# Designing a minibinder for a glyoxalase

The target is a glyoxalase from Alphaproteobacteria, and the sequence shown may be one domain of it. The site of interest spans helix, strand and loop residues.

Target sequence: MKLTLHHVNLATDRVGEMAVFYRDVLGLEVPECDVPVLEKERGYSGDVAFVTDGRIQTHLARRDPQAGFRAGQIVNPVASGHIAYRTDDIATFRAHLEAQGIPYSDWGNRAVAGWHQIFFYDPDDNVIEVHQKADGAP

Starting 65-residue minibinder: MSRLKRAILRSLRLLAESGDEEIFDEYEDVIVDKYGFSEEQFAALKKALKKGVDAFLAVARKILQ

Modelled complex:
């Protein structure tokens, strides 16, 4: 199971202002392709702005302290944001976390259509996402 | 504290810091069924939240100990 950095998620109360800042100050672009398709009826309905440097996406996500509770999941990915890695084998990665005794929240496709996302904490309680994207999904 | 208990405590802190006691009632089934608290422990958490977030977290830590 190989991991590649896919995106950074920054939780914010000011999605529009953040998008302008990242575009105008950092010079990041609005992605023309590979834009994740959000599922907004399964726990998290906040707006998200996407920007990119051409390799890595930044997701500027509406802060929602209740998203985990609405999804029935312990780890909330949009309270303090997170770092996200992509894998081609989420099942093996889940098994690896279980073997290591690391609890994780399996969000499945509840937030992003065509992705299988899991979330867990590092030792300092930063949120890590690992996901697999279905072939053909953005 | 185990990694799981720490994750549960962080989740409870997020709810308590949202500032509305009534939201706690909305998520009783998550707290009891998913997090594994008893109905008595849920009631104790809710009572503590009326005194503030610090009181709530003290009770939550004691239960998760």

At the start, the binder's helix 1 lies against the target's Phe69, Ile74, Ala79, Pro103, Tyr121 and Asp125, while helix 2 meets the target's Gln66, Phe69, Arg70, Gly72 and Ile74. All structures and binding outcomes here are in silico predictions from a model, not measurements. Each mutant is made from the best design so far and compared with it, and its mutations are carried forward only if it outperforms that design.

## 1. L14Y

The binder's Leu14, in helix 1, rests on the target's Ala79. What happens when it becomes tyrosine?

Result: The mutant underperforms the starting design in silico. It cannot be placed reliably on the target, so there are no new contacts to read. A large, rigid ring may fit poorly where leucine sat.

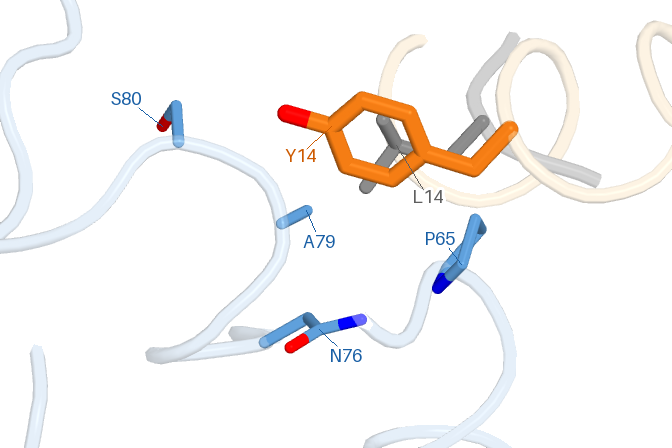
L14Y near the target's Pro65, Asn76 and Ala79, with the old side chain gray, the new one orange and target residues blue. Dashes in these pictures mark polar contacts in a single prediction; a bond that most other predictions lack is treated as absent in the text.

## 2. Y35F

In helix 2, the binder's Tyr35 lies against the target's Phe69 and Ile74. Does removing its hydroxyl matter?

Result: Y35F outperforms the starting design in silico and is carried forward. Phenylalanine touches the same target residues as tyrosine. Both partners are hydrophobic and the hydroxyl made no hydrogen bond to the target, so a wholly nonpolar ring probably suits this patch better.

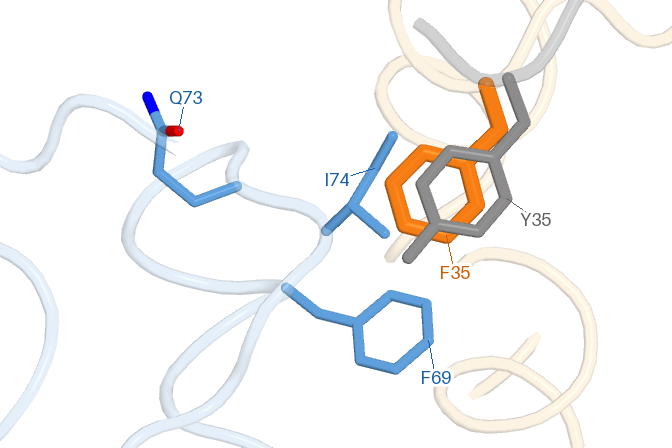
Y35F beside the target's Phe69, Gln73 and Ile74.

## 3. R3F

Early in helix 1, the binder's Arg3 leans on Pro103 in a target loop. How does phenylalanine fare there?

Result: In silico, it underperforms the best design so far. Phe3 still meets Pro103, while the binder's Ser11 shifts its packing from the target's Ile74 to Phe69. These small changes do not clearly explain the loss, though the position may prefer a flexible, charged side chain.

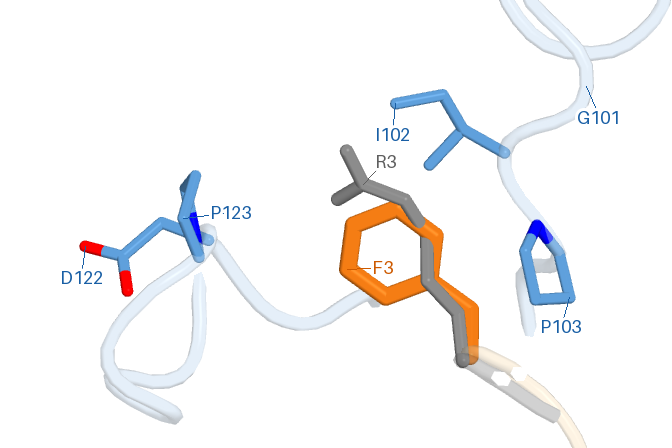
R3F with the target's Gly101, Pro103 and Pro123.

## 4. R3Y

What if the same binder arginine becomes tyrosine, a ring with a polar tip?

Result: This mutant underperforms by a wide margin in silico. Arginine lay against the target's Pro103, but with tyrosine no dependable arrangement of the complex emerges. Both aromatic replacements remove positive charge and add rigid bulk, and either change could be responsible.

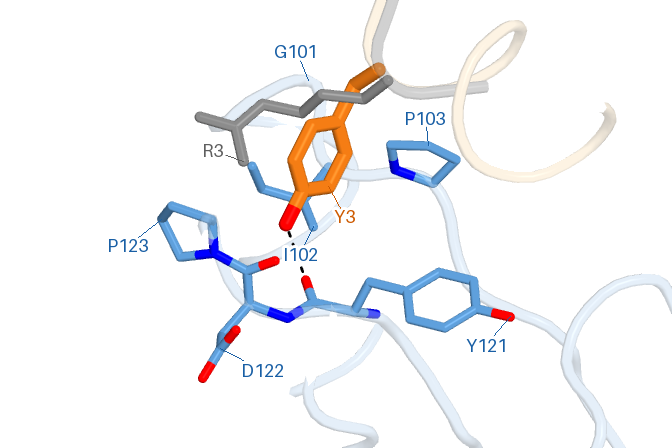
R3Y near the target's Pro103, Tyr121 and Pro123.

## 5. L15F+I23M+F35A

The binder's Leu15 in helix 1 meets the target's Phe69, and its Ile23 in helix 2 meets the target's Gln66. What follows from making them phenylalanine and methionine while trimming Phe35 to alanine?

Result: The mutant roughly ties with the best design so far in silico and is not kept. Phe15 reaches Gln66 as well as Phe69, and Met23 stays on Gln66, but Ala35 loses Phe69 and only grazes the target's Ile74.

Elsewhere, the binder's Ser11 gains a hydrogen bond to the target's Tyr121, and the binder's Lys34 takes over from Ile8 in touching Ile74. The binder's Leu14 also leaves the target's Ala79. Gains and losses may cancel.

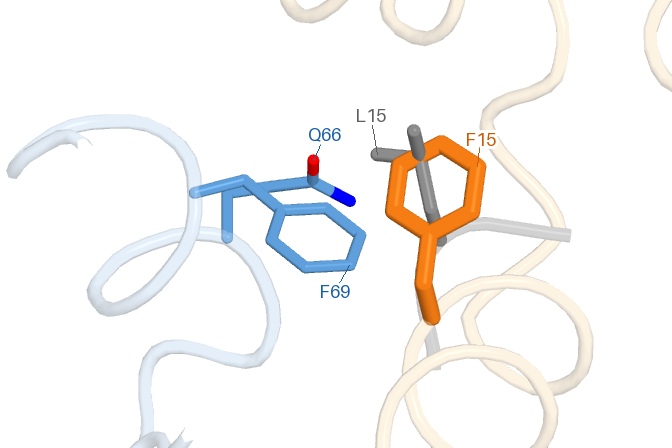
L15F beside the target's Gln66 and Phe69.

## 6. S11V

The binder's Ser11, in helix 1, sits against the target's Ile74 and hydrogen bonds to its backbone. What does valine do here?

Result: Valine underperforms heavily in silico, leaving the binder's placement uncertain. It cannot make serine's hydrogen bond, and its branched side chain needs more room close to the target backbone. This mutant alone cannot tell those explanations apart.

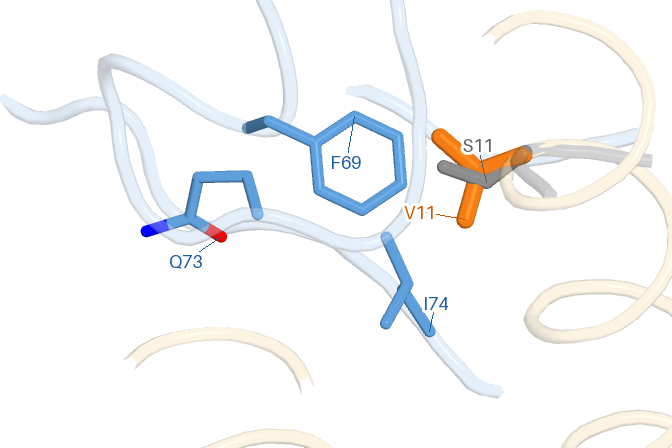
S11V with the target's Phe69, Gln73 and Ile74.

## 7. K34I

In helix 2, the binder's Lys34 only brushes the target's Gly72. Does a hydrophobic isoleucine change things?

Result: The two designs perform about equally in silico, and lysine stays. Ile34 makes the same faint contact, while the binder's Ser11 trades packing against the target's Ile74 for Phe69. Position 34 seems too peripheral in this design for the swap to count.

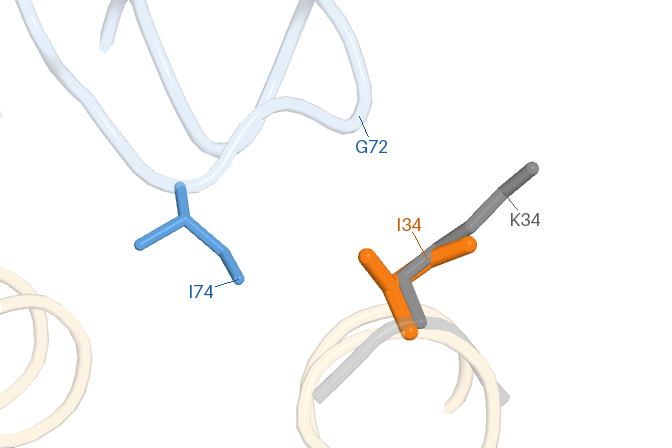
K34I near the target's Gly72 and Ile74.

## 8. A7L+L14S+L15M

Along helix 1, the binder's Ala7, Leu14 and Leu15 contact the target's Tyr121, Ala79 and Phe69, respectively. How do leucine, serine and methionine compare?

Result: Together they greatly underperform in silico, and the modelled complex is too uncertain to yield contacts. Leu7 might crowd Tyr121, and Ser14 offers little hydrophobic surface, but no single mutation can be blamed.

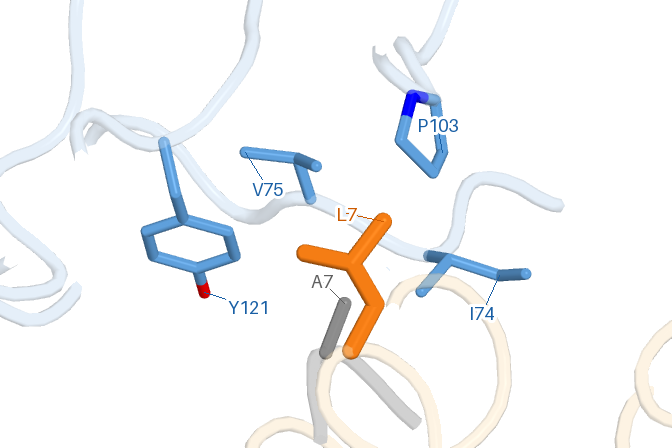
A7L among the target's Ile74, Pro103 and Tyr121.

## 9. I23E+E28K+F35Y

On the binder's helix 2, glutamate replaces Ile23 beside the target's Gln66, lysine replaces Glu28, which has no lasting target contact, and position 35 returns to tyrosine. What is the net effect?

Result: The combination underperforms in silico and has no well-defined position on the target. Mutant 2 suggests that restoring the hydroxyl near the target's Phe69 and Ile74 contributes. The effects of the two charge changes cannot be separated from it.

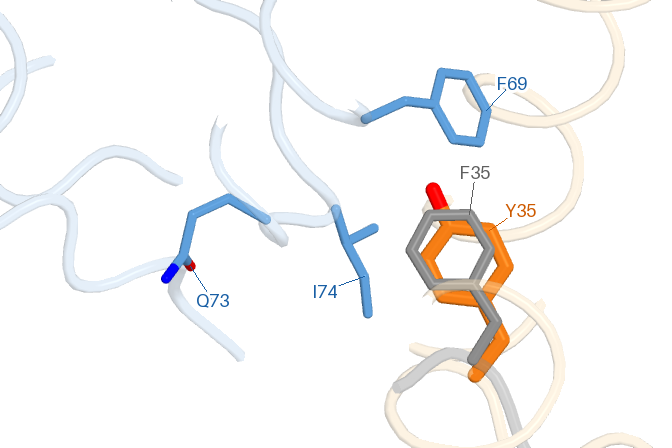
F35Y beside the target's Phe69, Gln73 and Ile74.

## 10. I23T

Suppose the binder's Ile23 alone changes, to the smaller and more polar threonine. How does that play out next to the target's Gln66?

Result: I23T outperforms the best design so far by a large margin in silico and joins Y35F. Thr23 itself now hardly reaches Gln66. However, the binder's Leu15 gains contact with Gln66, its Leu14 with the target's Pro65, and its Ser11 with the target's Phe69.

In exchange, the binder's Tyr27 loses its hydrogen bond to Gln66 and its Ile31 leaves Phe69. A plausible reading is that less bulk at position 23 lets helix 1 settle closer, so the benefit appears away from the mutation.

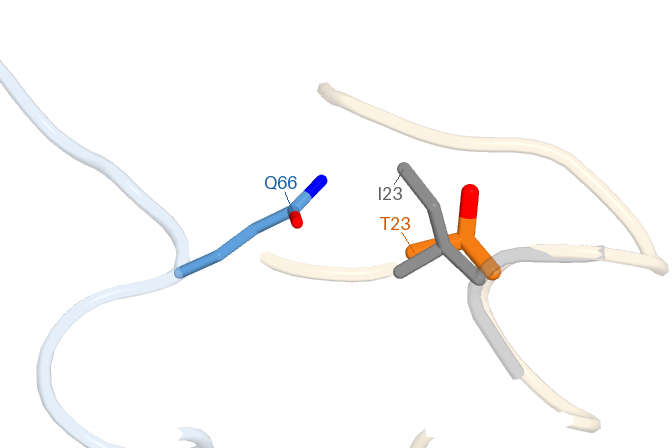
I23T next to the target's Gln66.

## 11. I8K+R10K+S11A

In helix 1, the binder's Ile8 touches the target's Ile74, its Arg10 forms a salt bridge with the target's Asp125, and its Ser11 hydrogen bonds to the Ile74 backbone. What happens with lysine, lysine and alanine in their places?

Result: This mutant outperforms in silico, and all three mutations are carried forward. Lys8 still lies on Ile74, Lys10 on the target's Tyr121 and Asp125, and Ala11 on the target's Phe69 and Ile74, although the salt bridge and hydrogen bond are gone.

Meanwhile, the binder's Ser18 gains a backbone hydrogen bond to the target's Gln66, and the binder's Val30 and Lys34 pick up Phe69 and Ile74, respectively. A better overall fit may outweigh the lost polar contacts, but the credit belongs to the set.

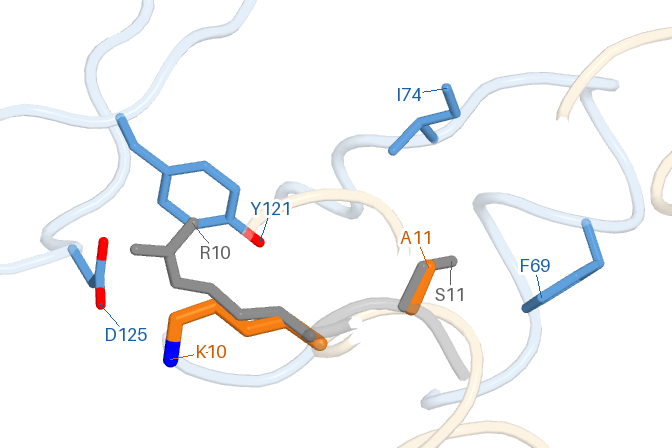
R10K and S11A with the target's Phe69, Ile74, Tyr121 and Asp125.

## 12. R6K+A7T+K8I

Also in helix 1, the binder's Arg6 forms a salt bridge with the target's Asp125. What if it becomes lysine, while neighboring Ala7 becomes threonine and Lys8 reverts to isoleucine?

Result: In silico, the mutant underperforms sharply. Lys6 has no stable target contact, Thr7 touches the target's Ile74 in addition to Tyr121, and Ile8 only skims Ile74. The binder's Leu14 and Lys34 lose the target's Pro65 and Ile74, respectively.

New hydrogen bonds, from the binder's Arg3 to the target backbone at Gln100 and Gly101 and from its Tyr27 to the target's Gln66, do not compensate. The lost salt bridge and added bulk at position 7 are possible causes, neither tested alone.

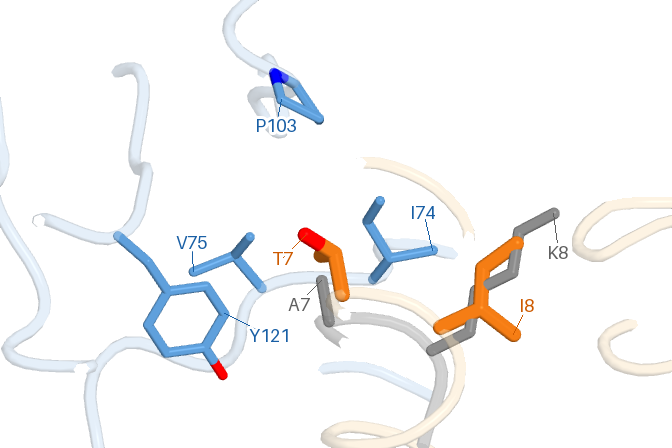
A7T and K8I near the target's Ile74, Pro103 and Tyr121.

## 13. L4E

The binder's Leu4, early in helix 1, rests against the target's Pro103. What does a negative charge do here?

Result: L4E is about level with the best design so far in silico and is not adopted. Glutamate makes only glancing contact with Pro103, which suggests that leucine's packing there contributes little.

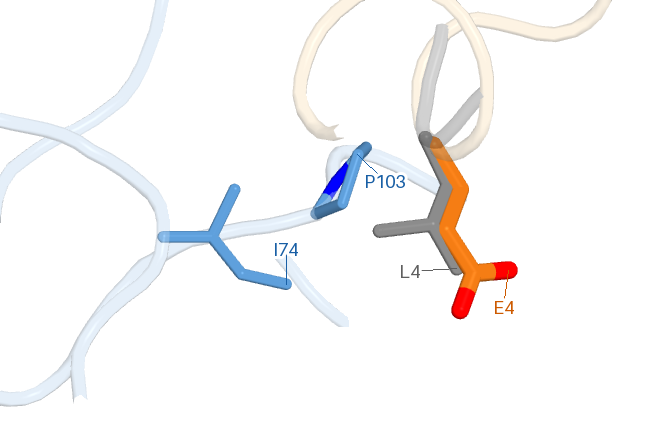
L4E with the target's Ile74 and Pro103.

## 14. G19M

Gly19 sits in the binder's loop between helices 1 and 2, just within reach of the target's Gln66. What comes of giving it a methionine side chain?

Result: The mutant underperforms severely in silico, with no trustworthy placement to inspect. Glycine allows backbone angles that other residues disfavor, so methionine may distort the turn, or it may simply lack room.

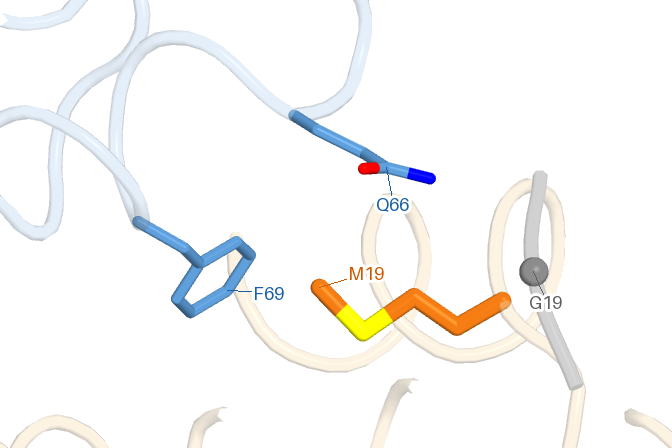
G19M near the target's Gln66 and Phe69.

## 15. A11V

The binder's position 11 now holds alanine, against the target's Phe69 and Ile74. How does valine fare from this starting point?

Result: It strongly underperforms in silico, and the binder again finds no convincing seat. Unlike serine in mutant 6, alanine has no side-chain hydrogen bond to lose. Crowding is therefore the likelier explanation for both valine results.

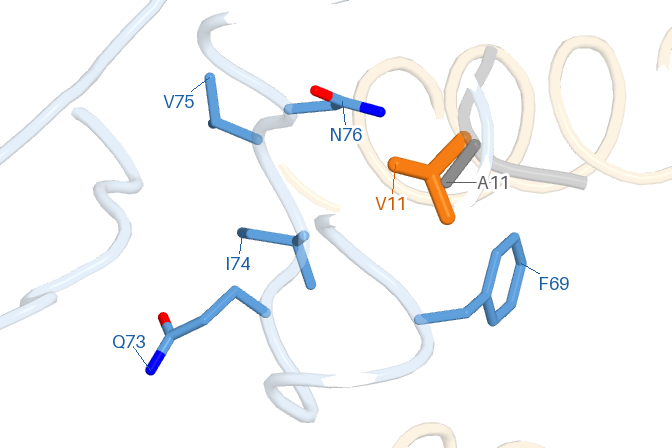
A11V among the target's Phe69, Ile74 and Asn76.

## 16. L12I+L14Q+F35R

The binder's Leu12 in helix 1 lightly touches the target's Phe69. What happens if it becomes isoleucine while the binder's hydrophobic Leu14 and Phe35 become glutamine and arginine?

Result: The trio underperforms by a wide margin in silico. Ile12 remains marginal, and Gln14 keeps the target's Ala79 but loses Pro65. Arg35 still lies on the target's Phe69 and Ile74 and adds a hydrogen bond to the backbone of its Gln73.

The binder's Tyr27 gains packing and a hydrogen bond with the target's Gln66, but its Ser18 stops hydrogen bonding to that residue and its Lys8 leaves Ile74. Polar groups on hydrophobic patches may be the cost, although the mutations are not isolated.

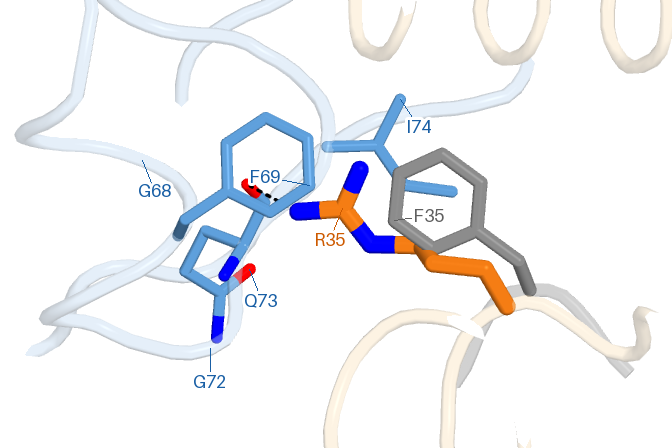
F35R beside the target's Phe69, Gln73 and Ile74.

## 17. K8E

The binder's Lys8 lies along the target's Ile74. Does reversing its charge matter?

Result: Glutamate underperforms lysine in silico. It touches Ile74 too, so the contacts do not explain the difference. A longer-range electrostatic effect is one possibility.

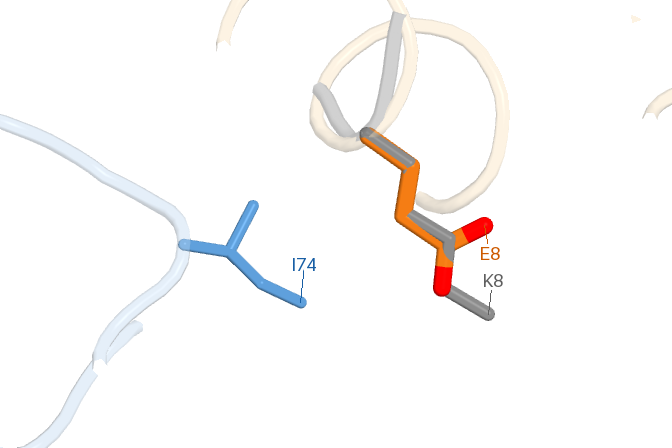
K8E next to the target's Ile74.

## 18. K10R

The binder's Lys10 meets the target's Tyr121 and Asp125. What does restoring arginine do?

Result: In silico the mutant roughly matches the best design so far, so lysine remains. Arginine keeps both partners and recovers the salt bridge to Asp125 without evident benefit. This suggests that R10K was not what drove the gain in mutant 11.

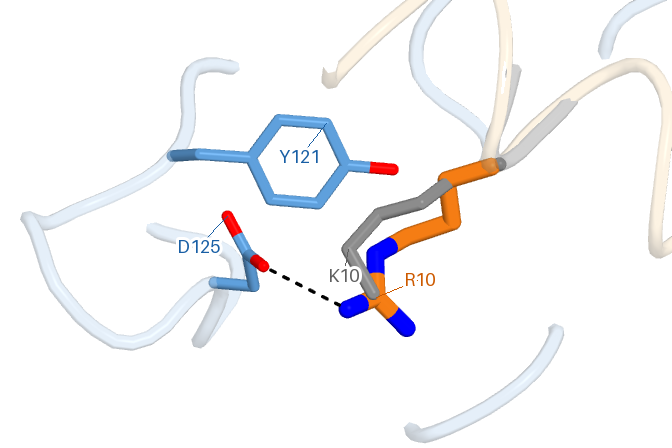
K10R with the target's Tyr121 and Asp125.

## What this target wants from a binder

The best design overall is mutant 11, which carries I8K+R10K+S11A+I23T+Y35F. It far outperforms the starting design in silico, and its interface is predicted with confidence.

Final sequence: MSRLKRAKLKALRLLAESGDEETFDEYEDVIVDKFGFSEEQFAALKKALKKGVDAFLAVARKILQ

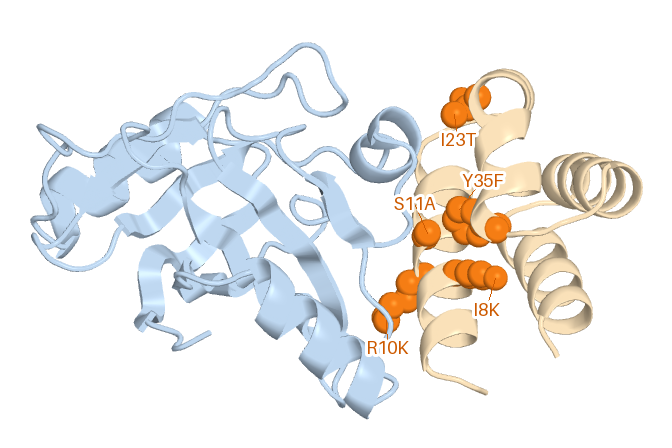
The final complex, with the target pale blue, the binder pale orange and side chains that differ from the start as orange spheres.

The predictions favor nonpolar cover for the target's Phe69 and Ile74. The binder's Ala11 and Phe35 touch both, while its Leu15, Tyr27, Val30 and Ile31 gather around Phe69 and its Lys8 and Lys34 lie against Ile74. Position 11 does best when small, position 35 prefers phenylalanine to tyrosine, and position 8 prefers lysine to glutamate.

Near the target's Pro65 and Gln66, the favored binder has leucine at 14, a hydrogen-bonding serine at 18, glycine at 19 and a compact threonine at 23. Toward the target's Tyr121 and Asp125, it has a salt-bridging Arg6, a small Ala7 and either lysine or arginine at 10, though positions 6 and 7 were changed only in combinations. Binder positions 4 and 34 tolerate the replacements tried.

The predictions argue against aromatic rings at binder position 3, valine at 11, tyrosine at 14 and methionine at 19. Overall, they favor a close, uncrowded fit of helix 1 over extra hydrogen bonds or salt bridges.